The target is a TNT domain-containing protein from Eurotiales.

Target sequence: MYARFGTICPKQFLEKWAPGPSDAWYTYPPASGFVVDTENQPILGNATLPVGAKVDRFGSEYGSFLAPLGAPYIQRALPPANLNSAPGADYPYNYHVYQVTKEFVVGMGPIAPWFEQPGAGTQYVTYSKVIDLINGGFLRRLTEDEYDERPEYSDNYTPGPGSPQ

Starting binder sequence: GYRTRLGDVEIEAKTAEEMVRKIKEVAKRKGYEVEIKTAIVPAYGLPTKNPYVTWIILFIKKPNGDLVQVIILIVN

Predicted complex (target, then binder):
């Protein structure tokens, strides 16, 4: 179950993860969000995404992070702001789904816990921006009728006893 | 207990050691290679009082070069 601020109140969340003057100044994980091992080395490998594979993203097409289609939002360890979309945007929650049309290599590995979320999903880190992969013929955009999988991301935050509003 | 899927095979185990052994067995039958990594990570969103948990990460490489991962969470 997704909880926007995990088990802490919004003030504590912002003090921990956004210590700068605005929410745009989040502290992001090191190592591109990959988990590090007990020797402080990032845990990842090279993976070839095969033609036909479906991937998704909460974020703009100028980013480089993808996930297997339908992974729950809590497994992605993303900040709450990634669920925002521009007014009038064509992509609610800035959510995009793609299909691989020509195989390519990504860095693949486990997503570190971050932003009070457990992580543990799979991330694919691309070497080119998503938009460049689309224009290069490696990815195509899918419409909602081309996939059935849906990530869970409903927010259930409710202020508890003693929590700041 | 632990539950996962590798290809079309469903795997259940009572302990992390049993799950690792069963995954290795299934992978061997399918000709997959297995690499195992360990990490200690914060316990965000988990029902535990410990501030950290241990992950066992299995990278499973198919003969065609596809790579998948399985994470076994150890909560103390």

All structures and effects described here are computed predictions of the binding interface, not measurements.

The first step, Y32L/W55Y, leaves predicted affinity about the same. Binder position 32 makes no steady contact with either side chain. On the binder's fourth strand, Trp55 rests against target Val35, Pro113 and Ala120. Tyrosine trades Pro113 for Pro110 and hydrogen bonds to the target backbone at Ile111, Pro118 and Ala120. Binder Tyr44, however, loses its hydrogen bond to target Lys16, so gains and losses may cancel. The starting sequence remains the working design.

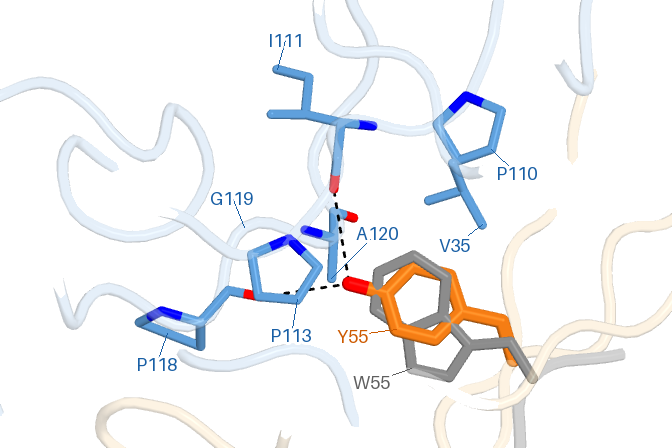
W55Y is shown near target Val35, Pro110, Pro113, Pro118 and Ala120, with the old side chain gray, the new one orange and target residues blue. Here and below, any dashes link polar atoms that lie close in one sampled model; the text goes by what most predictions agree on, which may be fewer bonds.

F59W/D66E also has a neutral predicted effect. The larger ring at binder position 59 keeps target Ile43 and Leu44 and exchanges Gly109 for Gly45. In a binder loop, Glu66 reaches target Pro50, where aspartate only grazed Thr48. The pose shifts and binder Ile57 leaves target Ile43, so the added bulk seems to rearrange the packing without improving it. Neither swap is kept.

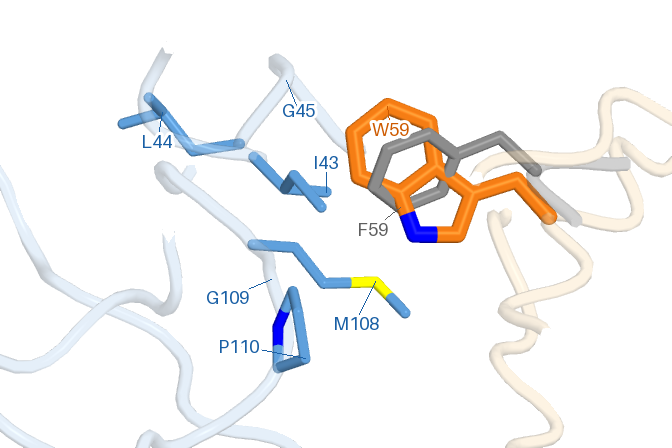
F59W is shown with target Ile43, Leu44, Gly45 and Gly109.

With N64D/L67I, predicted affinity rises. Both swaps lie in the loop before the binder's fifth strand. Asp64 just brushes target Thr48 and Pro50, while Ile67 keeps the leucine's contacts with target Ala47 and Met108 but gives up Gly45. Between them, binder Gly65 gains a backbone hydrogen bond with target Thr48. A better-seated loop could explain the gain, though neither swap can be credited alone. Both enter the working design.

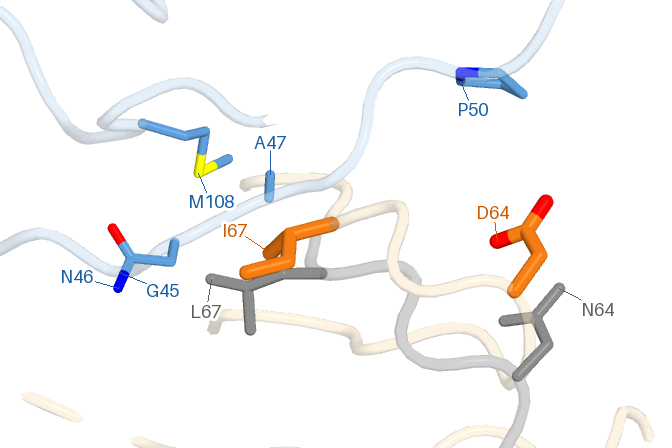
L67I and N64D are shown with target Gly45, Ala47, Pro50 and Met108.

W55K makes predicted affinity fall sharply, and it is discarded. The binder's tryptophan covered target Val35, Pro113 and Ala120, but the lysine variant cannot be placed reliably, so its contacts are unknown. A flexible, charged chain is probably a poor substitute for a flat ring on this nonpolar patch.

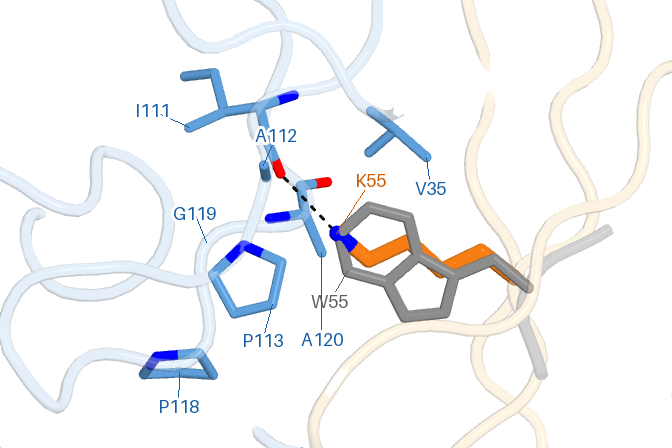
W55K is shown with target Val35, Pro113, Pro118 and Ala120.

The predicted effect of W55Y/I72T is positive. Binder Tyr55 preserves the tryptophan's packing and adds a hydrogen bond to the backbone of target Pro118. On the binder's fifth strand, Ile72 touched target Thr158, whereas the smaller threonine sits against Ala120. The pose shifts, and binder Asp66 now packs against target Ala47 and hydrogen bonds to Thr48. Since W55Y brought no gain in its earlier pairing, the threonine or the combination may matter, but neither is tested alone. Both swaps are carried forward.

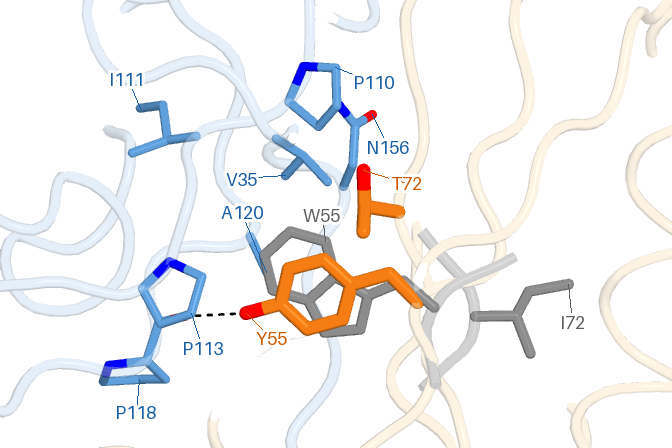
W55Y and I72T are shown with target Val35, Pro113, Pro118 and Ala120.

Predicted affinity falls with G45K. Binder Gly45 lies in a loop that skims target Glu116 and Pro118. Lysine reaches target Thr7 instead and forms no salt bridge with the glutamate. Glycine allows backbone angles and close approaches that other residues resist, which may be why it suits this spot. It stays in the working design.

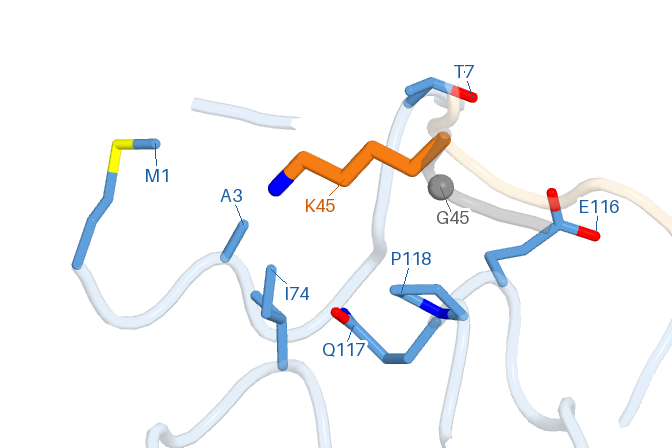
G45K is shown with target Thr7, Glu116, Gln117 and Pro118.

Y44F/V75T makes little difference to predicted affinity and is set aside. Binder Tyr44 nestles among target Lys16, Trp17, Pro113, Trp114, Glu116 and Gln117. Phenylalanine lets go of Lys16 and Gln117 but holds the rest, suggesting that the ring matters more than the hydroxyl. Binder position 75 has no lasting contact before or after.

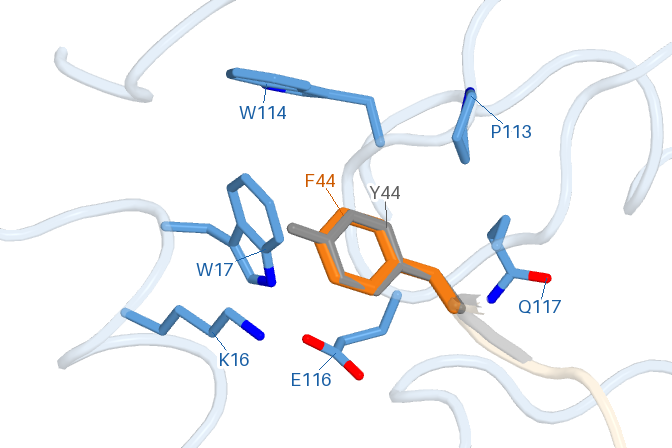
Y44F is shown with target Lys16, Trp17, Pro113, Trp114, Glu116 and Gln117.

For I57V, predicted affinity holds steady. On the binder's fourth strand, valine touches target Ile43 and Pro110 just as isoleucine does, so the extra carbon appears dispensable. The working design retains isoleucine.

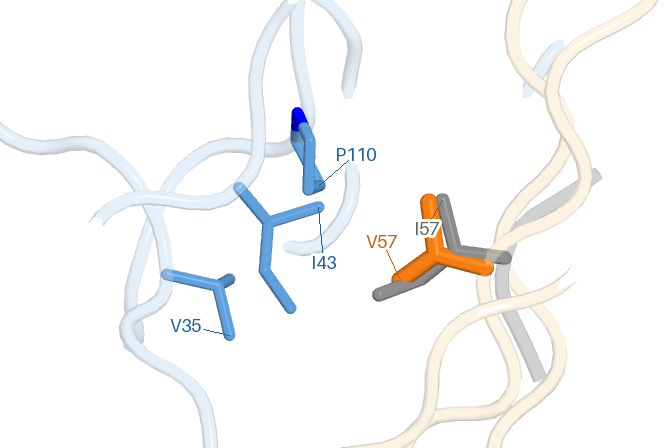
I57V is shown with target Val35, Ile43 and Pro110.

V41I/I74F has a strongly negative predicted effect. On the binder's third strand, Val41 touches target Pro113, and isoleucine extends to Val35 as well. On its fifth strand, Phe74 keeps target Tyr157 but exchanges Ala120 for Pro159. Meanwhile binder Tyr55 loses target Pro113. Ile41 may be crowding the patch that the tyrosine uses, although this step cannot separate the swaps. Both are dropped.

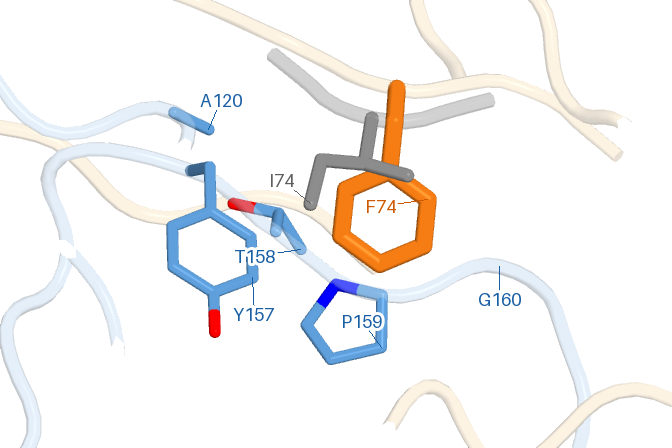
I74F is shown with target Ala120, Tyr157 and Pro159.

Predicted affinity is essentially unchanged by R3V/I74V. On the binder's first strand, Arg3 only grazes target Tyr157 and Thr158, and valine makes no steady contact. Binder Val74 loses target Tyr157 and scarcely reaches Ala120. These contacts seem to contribute little, and the working design stays as it is.

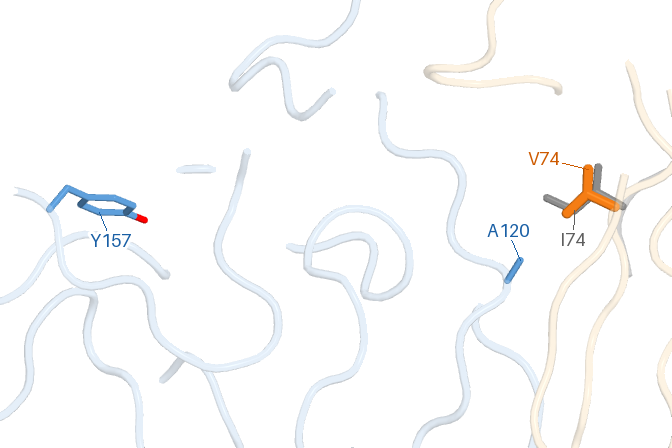
I74V is shown with target Ala120 and Tyr157.

Y2F/I67N is likewise neutral in predicted effect. Binder position 2 loses only a faint contact with target Thr158. Binder Ile67 by now has a backbone hydrogen bond with target Asn46 and packs against Gly45 and Met108. Asparagine keeps that bond and Met108, gives up Gly45, and adds a side-chain hydrogen bond to the Asn46 backbone. The polar contact may offset the lost packing. Neither swap is adopted.

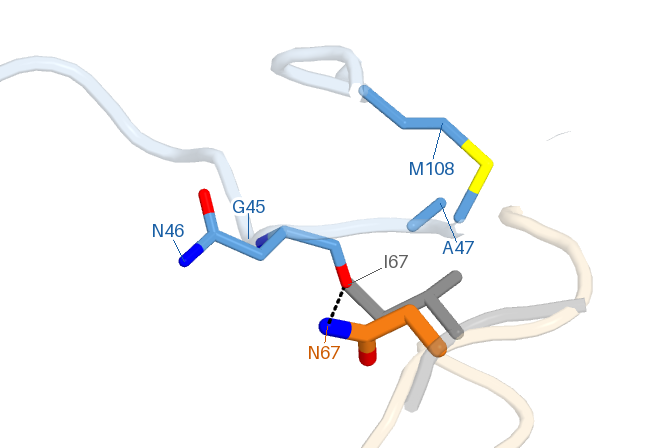
I67N is shown with target Gly45, Asn46 and Met108.

A39S/I71V leaves predicted affinity level and is not kept. On the binder's third strand, Ala39 lightly touches target Val35, Val36 and Ile43, while serine hydrogen bonds to the Val36 backbone. Binder Val71 loses the isoleucine's marginal contact with target Asn156. A new hydrogen bond need not help, since its partners must first give up bonds to water.

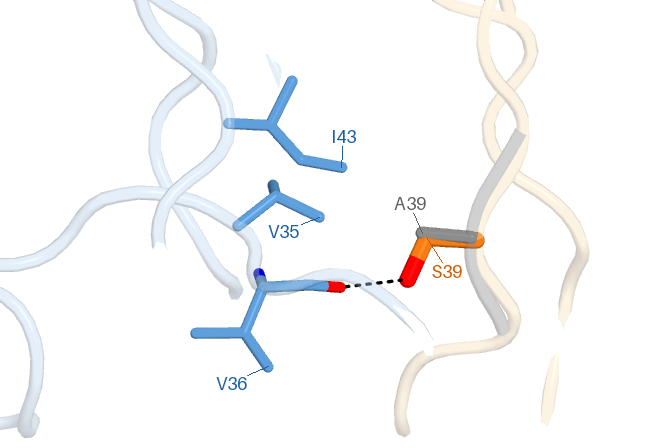
A39S is shown with target Val35, Val36 and Ile43.

With F59W/I67F, the predicted effect is negative. Binder Trp59 adds target Met108 and Gly109 to its contacts with Ile43 and Leu44. Binder Phe67 keeps the backbone bond with target Asn46 but packs against that residue in place of Met108. Next door, binder Asp66 loses target Ala47 and its bond to the Thr48 backbone. As F59W was tolerated in an earlier pairing, Phe67 or the combined bulk may be unseating the loop. The pair is rejected.

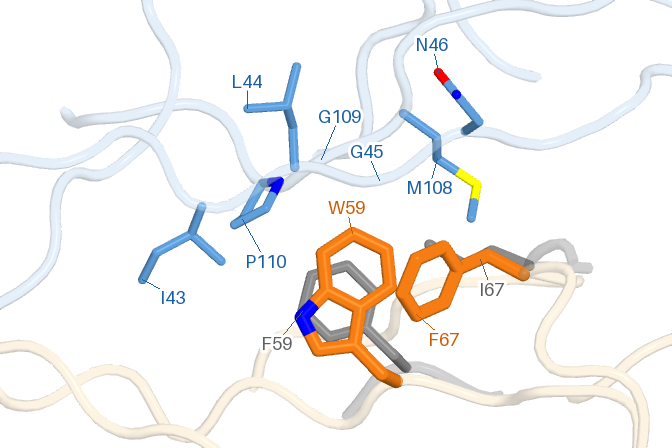
F59W and I67F are shown with target Ile43, Leu44, Asn46, Met108 and Gly109.

Predicted affinity falls steeply with V41I/T72L, and neither swap is kept. Binder Ile41 again spreads onto target Val35, and Leu72 adds target Pro110 to the threonine's contact with Ala120. Yet binder Tyr55 loses target Pro113 and Ala120, and binder Tyr44 loses target Gln117. Both steps containing V41I fare badly and pull the tyrosine at 55 off Pro113, which points to crowding by isoleucine, though leucine may share the blame.

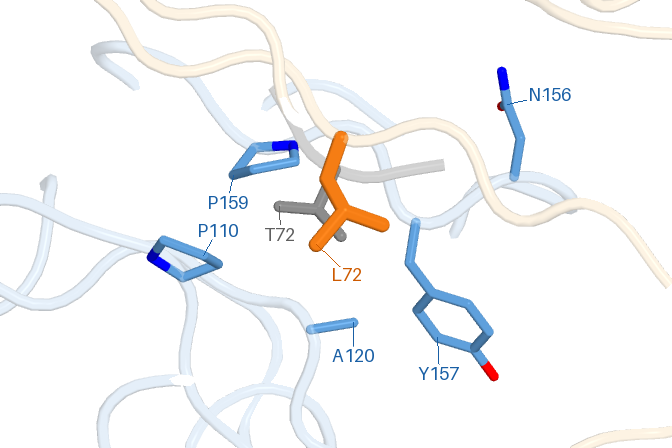
T72L is shown with target Pro110 and Ala120.

V68L/I74F produces no clear change in predicted affinity and is passed over. Binder position 68 only brushes target Met108 with either residue. Binder Phe74 leaves target Ala120 and lies against Tyr157 and Thr158. Because phenylalanine is tolerated here, V41I becomes the likelier cause of the earlier fall with V41I/I74F.

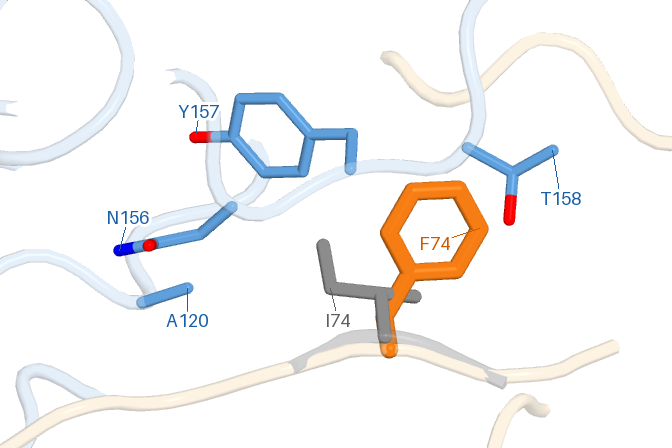
I74F is shown with target Ala120, Tyr157 and Thr158.

V70E brings a rise in predicted affinity. On the binder's fifth strand, Val70 touches target Met108 and hydrogen bonds to Thr122 through its backbone. Glutamate keeps both, extends along target Gly109 and Pro110, and adds a side-chain hydrogen bond to Thr122. Its carbon stem can pack while its polar tip accepts the bond, a plausible reason for the gain. The pose also shifts, giving binder Gly45 a backbone hydrogen bond with target Glu116. This swap joins the working design.

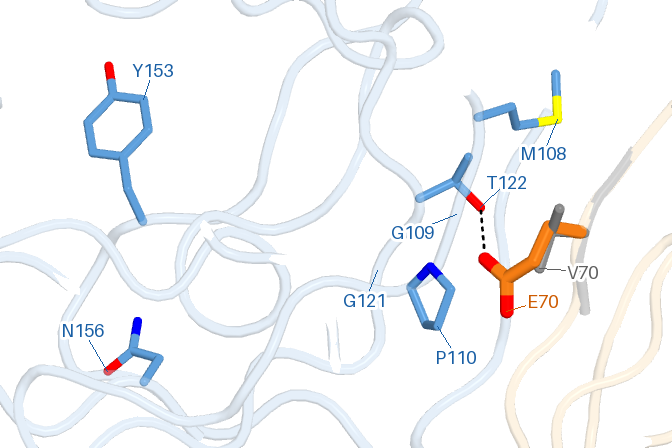
V70E is shown with target Met108, Gly109, Pro110 and Thr122.

G45L has a negative predicted effect and is discarded. The binder's leucine touches target Gly6, Thr7, Gln117 and Pro118, but the glycine's backbone bond with Glu116 disappears. Neighbouring binder Tyr44 also loses target Lys16 and Trp114. Since lysine fared worse too, even before that bond formed, the likely problem is fitting a large side chain into this loop, whether charged or nonpolar.

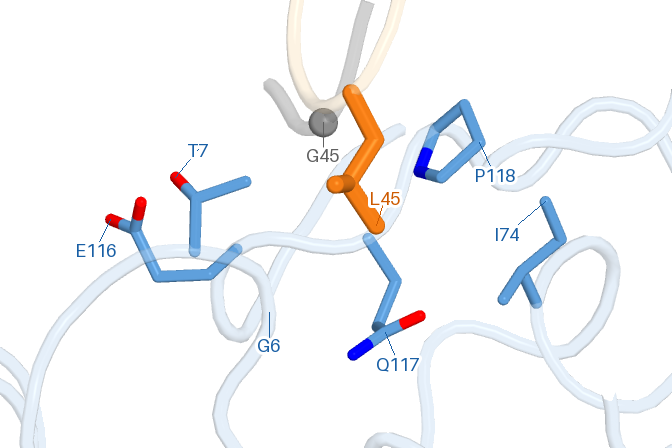
G45L is shown with target Gly6, Thr7, Glu116, Gln117 and Pro118.

The best design overall carries W55Y/N64D/L67I/V70E/I72T. Its predicted affinity is far higher than that of the start, and its interface is modelled with confidence.

Final binder sequence: GYRTRLGDVEIEAKTAEEMVRKIKEVAKRKGYEVEIKTAIVPAYGLPTKNPYVTYIILFIKKPDGDIVQEITLIVN

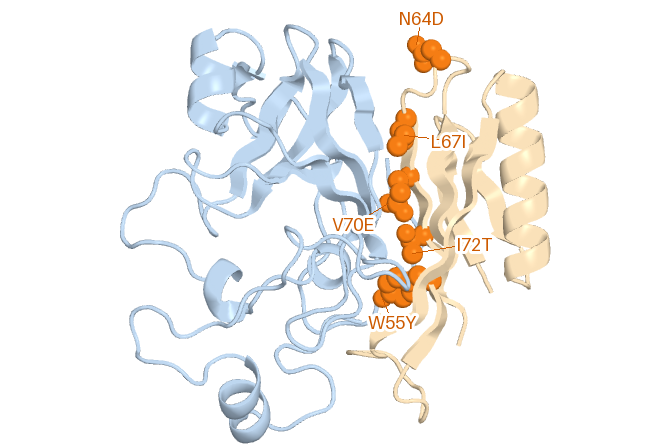
The whole final complex is shown with the target pale blue, the binder pale orange and side chains that differ from the start as orange spheres.

Against this target, the predictions favor aromatic rings around its Pro113. Binder position 44 takes tyrosine or phenylalanine beside target Trp17 and Trp114, and position 55 takes tyrosine or tryptophan over target Val35, Pro113 and Ala120. Nearby binder residues do best when small: valine at 41, glycine at 45 and, less certainly, threonine at 72. The target's Ile43, Leu44 and Pro110 suit nonpolar partners, with isoleucine or valine at binder position 57 and an aromatic ring at 59.

Polar contacts complete the favored interface. Binder Glu70, the only swap to improve predicted affinity when tried alone, bonds to target Thr122. The binder loop holding Asp66 and Ile67 bonds to target Thr48 and Asn46, with asparagine also tolerated at 67. Binder position 74 accepts nonpolar side chains of varied size. The predictions argue against lysine at binder position 55, large side chains at 45, probably isoleucine at 41, and Trp59 combined with Phe67. Added bulk tends to do poorly here when its new contacts come at the expense of a neighbour's.